# A Nanobody on an IS5 Family Transposase: Reading an Interface Change by Change

Target, an IS5 family transposase from Bacteria (possibly one domain of it): SVSKRAKSVNVSFKTFTRGEIAHLVIDSTGLKVFGEGEWKVKKHGKERRRIWRKLHLAVDSKTHEIIRADLSLNNVTDSEAFPGLIRQTHRKIRAASADGAYDTRLCHDELRRKKISALIPPRKGAGYWPGEYADRNRAVANQRMTG

Starting binder, a nanobody of 126 residues: QVQLVESGGGLVQPGGSLRLSCAASGSDFIYIMSGWYRQAPGKQRELVAHIENNGSTNYADSVKGRFTISRDNAKNTVYLQMNSLKPEDTAVYYCNELHVSPRLRPGIRPEIYESWGQGTQVTVSS

The two are predicted to dock like this:
Amino acid sequence: SVSKRAKSVNVSFKTFTRGEIAHLVIDSTGLKVFGEGEWKVKKHGKERRRIWRKLHLAVDSKTHEIIRADLSLNNVTDSEAFPGLIRQTHRKIRAASADGAYDTRLCHDELRRKKISALIPPRKGAGYWPGEYADRNRAVANQRMTG
Amino acid sequence: QVQLVESGGGLVQPGGSLRLSCAASGSDFIYIMSGWYRQAPGKQRELVAHIENNGSTNYADSVKGRFTISRDNAKNTVYLQMNSLKPEDTAVYYCNELHVSPRLRPGIRPEIYESWGQGTQVTVSS
Repeated sequence: SVSKRAKSVNVSFKTFTRGEIAHLVIDSTGLKVFGEGEWKVKKHGKERRRIWRKLHLAVDSKTHEIIRADLSLNNVTDSEAFPGLIRQTHRKIRAASADGAYDTRLCHDELRRKKISALIPPRKGAGYWPGEYADRNRAVANQRMTG
Repeated sequence: QVQLVESGGGLVQPGGSLRLSCAASGSDFIYIMSGWYRQAPGKQRELVAHIENNGSTNYADSVKGRFTISRDNAKNTVYLQMNSLKPEDTAVYYCNELHVSPRLRPGIRPEIYESWGQGTQVTVSS
């Protein structure tokens, strides 16, 4: 089985597909989990006492398969979790997309290092970055022209 | 669709040890985290320990240094090793797991599934 062959490398995830991923979508969502303290259940549907976490997701846009899911404390930013999602996928990725929260040097550096095409819209009011960010800066210029 | 079965509870003398197990069975859902909770008579259910899919652990102050949570990913089983047991540890112990479906359709939010075991009694009495 896949789990036996991948035990030393990726024991926490099974994937249905193999090989190159044409387009990976990166996103995150808030998740309430039980934290320290009392468990409280209210008669009128109020939730039990919970602590927020983030669930960081990498999804193959063609197959809709979740390729990687990482849990973090709520104070971990989207961009801080991004390199781990890319690295732990262990498959070639042609392109990756994400929303503007991922428009950071950290995310672009990881994608460039891995030779992955970045499809991340610049944030509103984004400035140009000196250095190896020509594709990203072209997107900033295009965004300014179209408004 | 994920079912959890606890085992390992029982009667033990103060200072003794027990190891609780929580075996998960069911579907191809993606494991996110596990926790052990306990509820003594007349008290609210409280967190004892949890372990995340990245291996990170957290413990209630009342059990730090005495209890250890761990997971055998090959067996889909979470353990709670309980050492130096005290009468105040007497409770029904429940395991809990969070999972996410393996596919995320366009326009659909990820579905998070929460599963609970039926509980196993731990009694610490001289």

## The site

Transposases are enzymes that move segments of DNA from place to place. Residues are numbered sequentially along each chain shown, not by an antibody scheme. Every structure and every effect on binding described here was computed, so each is best read as a sensible estimate, not a laboratory result.

The starting nanobody covered a largely greasy face of the target. In CDR1, the binder's I30, I32 and M33 lay against the target's V33, L55, I66 and L71. In CDR2, the binder's E52 formed a salt bridge with the target's R53. CDR3 supplied the longest stretch of contact, running from V100 to E114 across target residues that included F16, T29, L31, L57, V59, H64 and I66. Framework residues Y37, R45, L47 and W116 bordered the target's F34, G35, E36 and W39.

Each variant below was built on the working design, the best one found up to that point, and compared with it.

## The CDR3 stretch from S101 to V104

The first variant carried P102->G, in the binder's CDR3. Predicted affinity decreased, and the working design stayed as it was. P102 had made a backbone-to-backbone hydrogen bond with the target's I66, and G102 still made it. The modelled pose shifted, however, and two framework contacts disappeared: R45 with the target's W39, and L47 with G35. Glycine lacks proline's ring and is more flexible, which may have mattered, but the contacts do not settle the question.

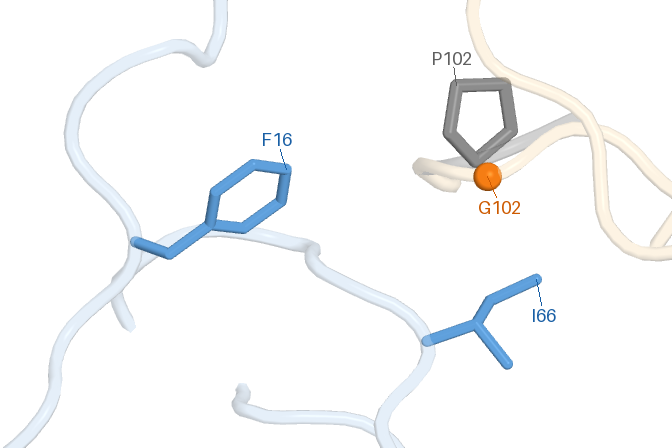
Close-up of P102->G, with the old side chain in gray, the new one in orange and the target's F16 and I66 in blue. The close-ups each come from a single predicted structure, whose polar contacts are dashed; a bond that most other predictions lack is treated as absent in the text.

At the same position, P102->E put a negative charge where proline had been. This also gave a decrease in predicted affinity, so P102 was kept. The new side chain could not be placed reliably, leaving no contacts to compare. A likely reason is that a charged group is costly to bury near greasy residues such as the target's F16 and I66.

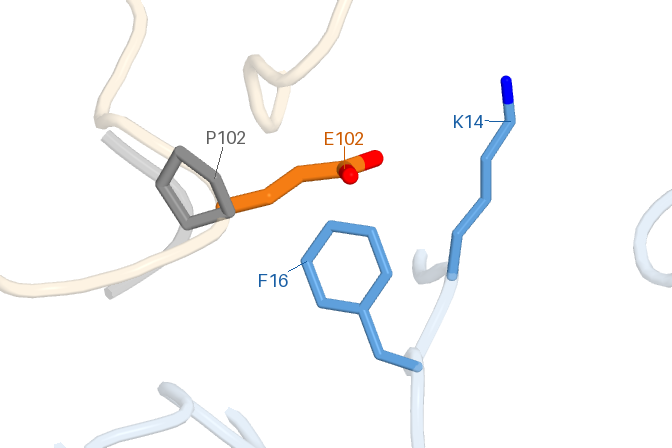
Close-up of P102->E, laid onto the earlier design's pose, with the target's K14 and F16.

One residue earlier, S101->A removed a small hydroxyl group. Predicted affinity was essentially unchanged, and the working design kept S101. Serine had only grazed the target's I66, and alanine did the same, which probably explains the flat result. The framework contacts from R45 to W39 and from L47 to G35 were lost here too, without a predicted penalty, so their loss is a weak explanation for the P102->G result.

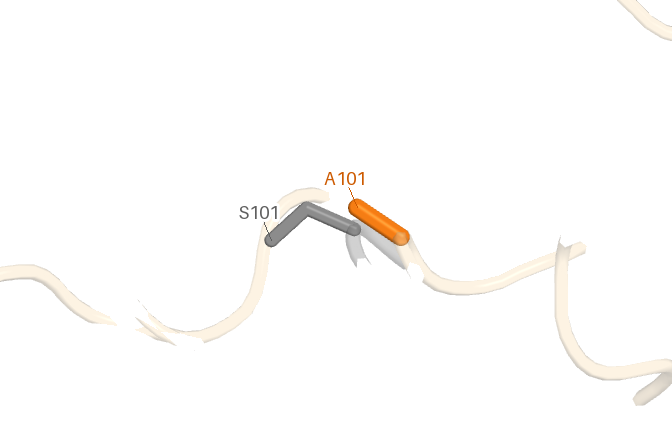
Close-up of S101->A, where no target residue is close enough to be drawn.

The next variant made four CDR3 changes together: N96->V, S101->I, P102->M and P110->Q. Predicted affinity fell sharply, and none of the four was carried forward. Before the changes, N96 lightly touched the target's F34, S101 grazed I66, P102 held its backbone bond to I66, and P110 packed against T29 and L57. None of the replacements could be placed with confidence. P110->Q did exchange a greasy contact for a polar side chain, but the changes came as a group and the blame cannot be divided.

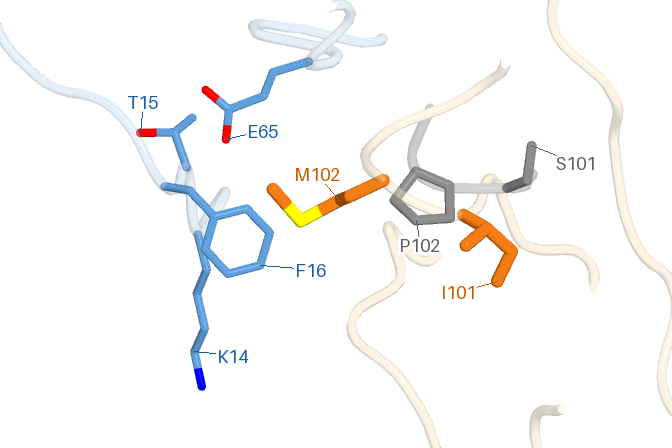
Close-up of P102->M and S101->I, with the target's K14, T15, F16 and E65.

L104->V shortened a greasy CDR3 side chain while keeping its character. Predicted affinity increased, and V104 entered the working design. Both residues packed against the target's V59 and I66, and both made a backbone-to-backbone hydrogen bond with H64. The differences lay next door: the pose shifted, R105 came to rest on H64, and P106 moved from H64 to V25 and S61. The smaller valine may have let its neighbors settle better.

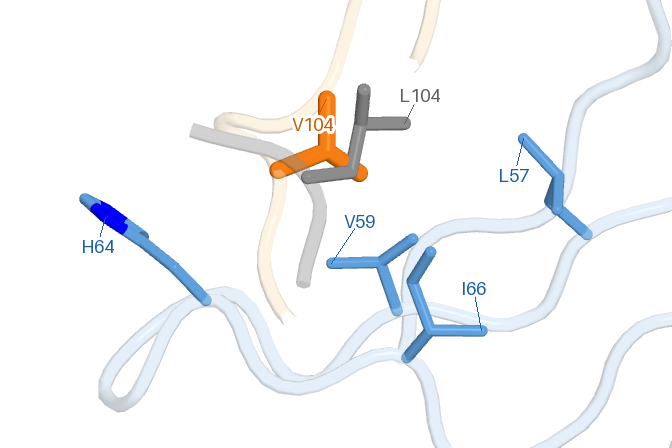
Close-up of L104->V, with the target's L57, V59, H64 and I66.

## CDR2 beside A69 and D70, and the neighboring loops

Attention now moves to CDR2, where N53->L replaced a polar side chain with a greasy one. Predicted affinity increased again, and L53 joined V104 in the working design. N53 had used its side chain to hydrogen-bond with the backbone of the target's A69. L53 gave up that bond and packed against A69 and D70 instead. Leucine, unlike asparagine, has no polar group that must shed water on binding, which may be why the exchange paid.

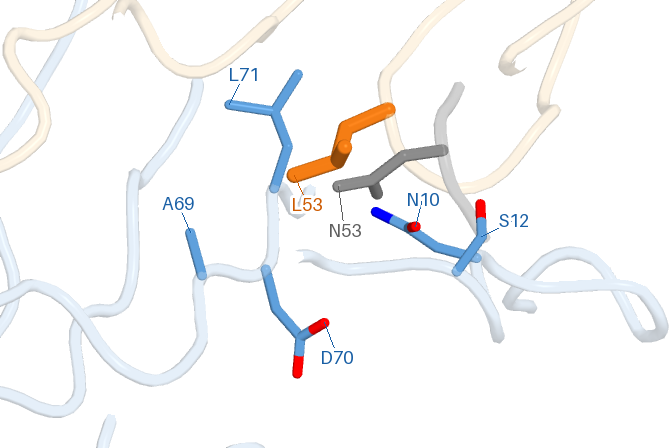
Close-up of N53->L, with the target's N10, S12, A69, D70 and L71.

P102->G was then tried again, this time alongside V104 and L53. Predicted affinity held about level, and the working design retained P102. Proline had been touching the target's F16 as well as making its backbone bond to I66; glycine kept only the bond. Elsewhere, P106 gained contact with V59 while V100 lost its contact with I66. The same change had lowered predicted affinity in the starting design, so its effect seems to depend on the surrounding residues.

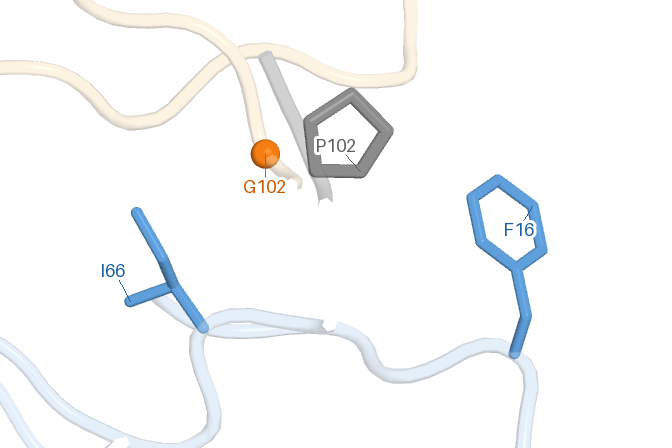
Close-up of P102->G in the updated design, with the target's F16 and I66.

In CDR2, G55->Y added a large aromatic side chain where there had been none. Predicted affinity did not change appreciably, and G55 remained. Glycine had no steady contact with the target, whereas Y55 packed against V11. That single new contact was apparently too little to matter.

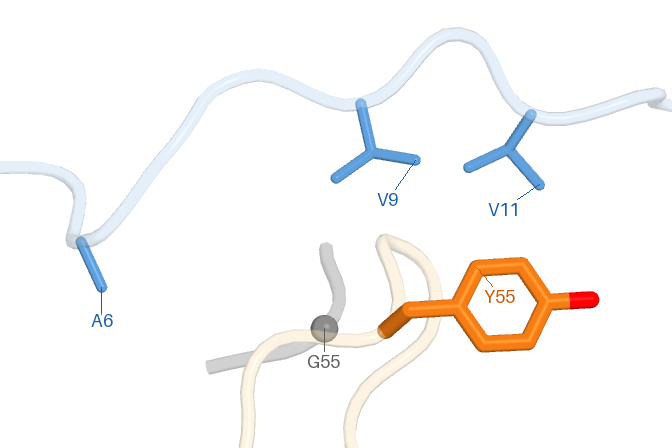
Close-up of G55->Y, with the target's A6, V9 and V11.

N54->Y made a similar swap one position earlier. Here too predicted affinity stayed about the same, and N54 was retained. The side chain of N54 had hydrogen-bonded to the backbone of the target's L71. Y54 lost that bond but packed against V9, V11, R68 and D70, and it hydrogen-bonded to R68 and to the backbone of A69. The new contacts may simply have offset the lost one.

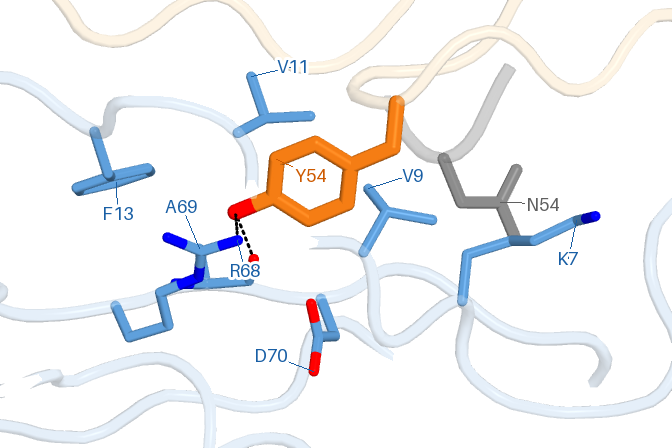
Close-up of N54->Y, with the target's K7, V9, V11, F13, R68, A69 and D70.

In CDR1, D28->E lengthened an acidic side chain without altering its charge. Predicted affinity was effectively flat, so D28 stayed. D28 had packed against the target's F16, which E28 only brushed. With the charge preserved, the small difference in length seems to have counted for little.

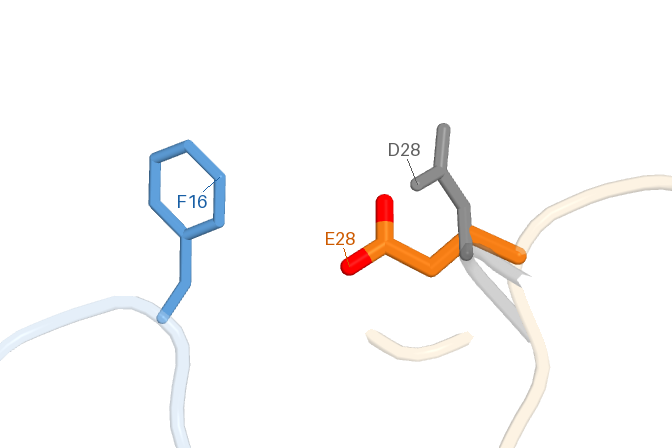
Close-up of D28->E, with the target's F16.

A broader variant combined L53->Y and N54->F in CDR2 with V104->Y and I112->W in CDR3. Predicted affinity dropped by a large margin, and the working design was left untouched. The residues being replaced had all been engaged: L53 with A69 and D70, N54 with the backbone of L71, V104 with V59, I66 and H64, and I112 with L31. No replacement settled into a dependable position. Four bulky aromatic side chains may have been too much for the space available, though the variant cannot show which one did the harm.

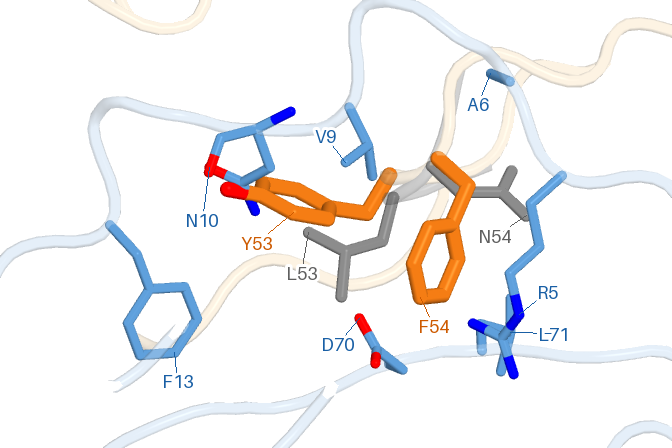
Close-up of N54->F and L53->Y, laid onto the earlier design's pose, with the target's R5, A6, V9, N10, F13, D70 and L71.

## CDR3 from its tip to its far end

Four CDR3 changes were next made together: V100->I, S101->P, P102->G and I112->V. Predicted affinity increased, and all four entered the working design. The direct contacts changed modestly. I100 touched L55, L57 and I66 only lightly, where V100 had packed against I66; P101 still grazed I66; G102 kept its backbone bond to I66 but lost F16; and V112 stayed on L31. Farther away, I32 reached L31, M33 reached F34, and Y37 hydrogen-bonded to R48, while V104 lost V59 and P110 lost T29. P102->G alone had been neutral in this same background, so it does not account for the gain by itself. The contributions of the other three remain unresolved.

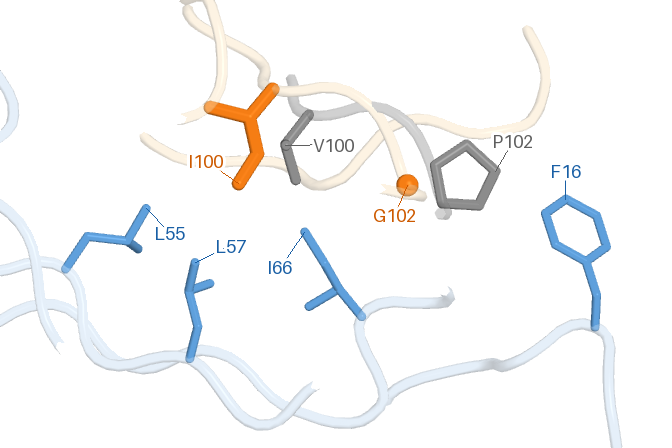
Close-up of P102->G and V100->I, with the target's F16, L55, L57 and I66.

R105->K exchanged one positively charged side chain for another. Predicted affinity was much the same, and R105 was kept. Arginine and lysine both packed against the target's H64, and the shared charge and similar length probably made them interchangeable.

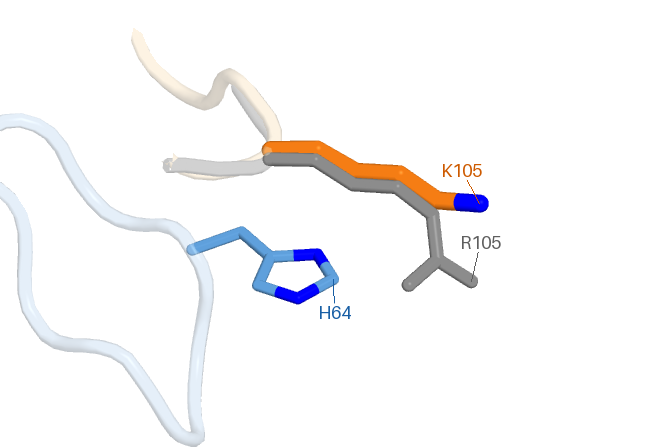
Close-up of R105->K, with the target's H64.

With glycine now at position 102, G102->R tested a long, positively charged side chain there. The result was a decrease in predicted affinity, and G102 remained. R102 actually gained contacts: it packed against F16 and hydrogen-bonded to the backbone of K14, while the backbone bond to I66 survived. In exchange, D28 lost F16, I32 lost L31 and Y37 lost its bond to R48. As with glutamate earlier, the cost of burying a charge beside greasy residues is a plausible reason.

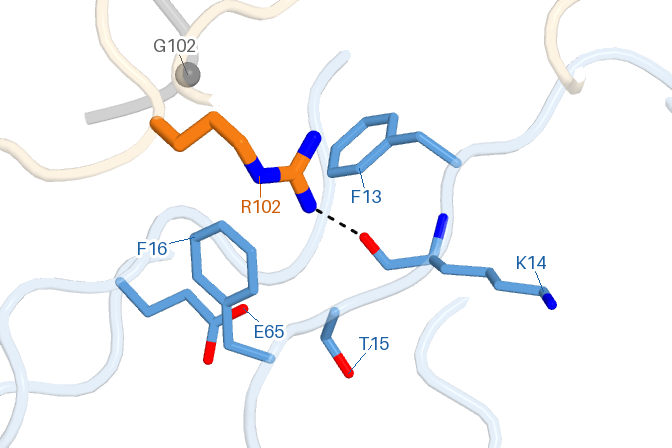
Close-up of G102->R, with the target's F13, K14, T15, F16 and E65.

Another group joined H50->S and N58->K in CDR2 with N96->Q and R103->I in CDR3. Predicted affinity decreased, and all four original residues were retained. H50 had packed against G35, but S50 touched nothing steadily; K58 stayed on E36, as N58 had; and Q96 lost the light touches N96 had made to F34 and R48. R103 had packed against H64 and E65, while I103 kept only H64. Losing a positive charge beside the acidic E65 may have contributed, but the group does not isolate it.

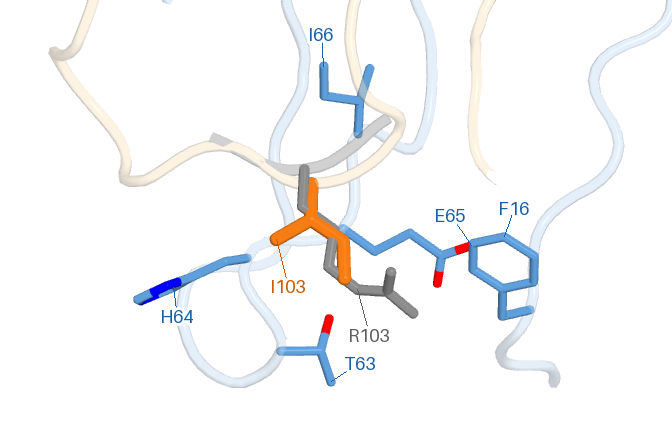
Close-up of R103->I, with the target's F16, T63, H64, E65 and I66.

Near the far end of CDR3, R109->G stripped away an entire side chain. Predicted affinity decreased, leaving R109 in place. R109 had hydrogen-bonded to the target's T29, which G109 merely grazed. Glycine has no side chain with which to replace that bond, the likeliest reason for the loss. Some greasy contacts were also rearranged in CDR1, and Y37 again lost its bond to R48.

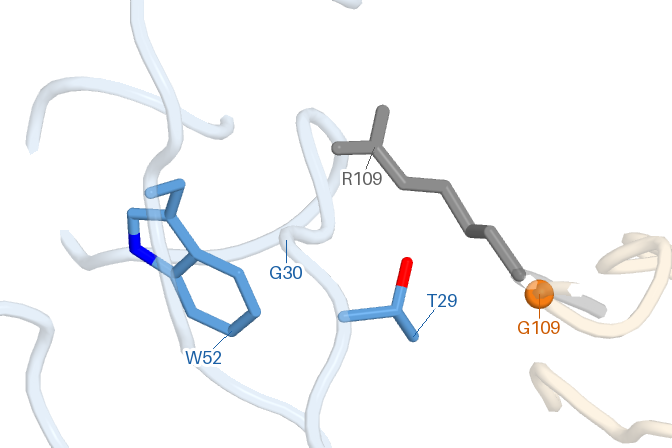
Close-up of R109->G, with the target's T29, G30 and W52.

## The complete interface

The overall best was the working design that carried N53->L, V100->I, S101->P, P102->G, L104->V and I112->V. Its predicted affinity was much higher than that of the starting nanobody.

Final binder: QVQLVESGGGLVQPGGSLRLSCAASGSDFIYIMSGWYRQAPGKQRELVAHIELNGSTNYADSVKGRFTISRDNAKNTVYLQMNSLKPEDTAVYYCNELHIPGRVRPGIRPEVYESWGQGTQVTVSS

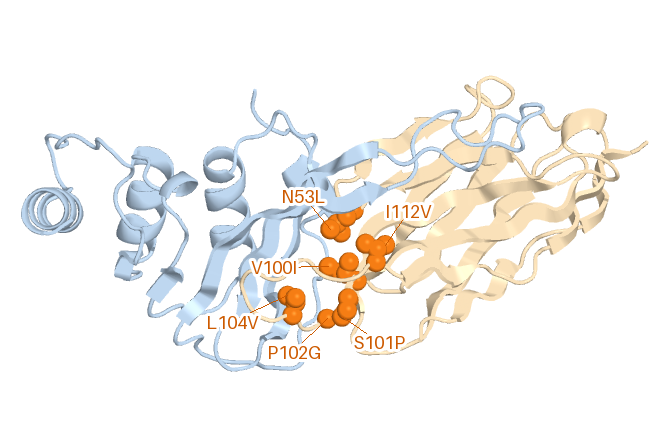
The whole final complex, with the target in pale blue, the binder in pale orange and the side chains that differ from the start as orange spheres.

## What this target wants from a binder

The predictions favor a greasy center with polar anchors around it. In the final model, the binder's I30, I32 and M33 cover the target's F13, L31, V33, F34, I66 and L71, and E52 pairs with R53. None of these four binder residues was varied, so their importance is inferred from contacts alone.

At 53, leucine is favored over asparagine against A69 and D70. At 104, valine is favored over leucine, beside I66 and H64. Position 102 appears to want a small or compact uncharged residue: glutamate and arginine both lowered predicted affinity, while glycine's effect varied with its surroundings. R109 is worth keeping for its bond to T29, and position 105 accepts either arginine or lysine against H64.

Other positions look more forgiving or remain unclear. Single changes at 28, 54 and 55 made little predicted difference, even when they added contacts. Isoleucine at 100, proline at 101 and valine at 112 are supported only as part of a group, and the roles of H50, N58, N96 and R103 were never separated. The predictions advise against charge at 102 and against adding several large aromatic residues at once. They also show that a longer list of contacts does not guarantee higher predicted affinity.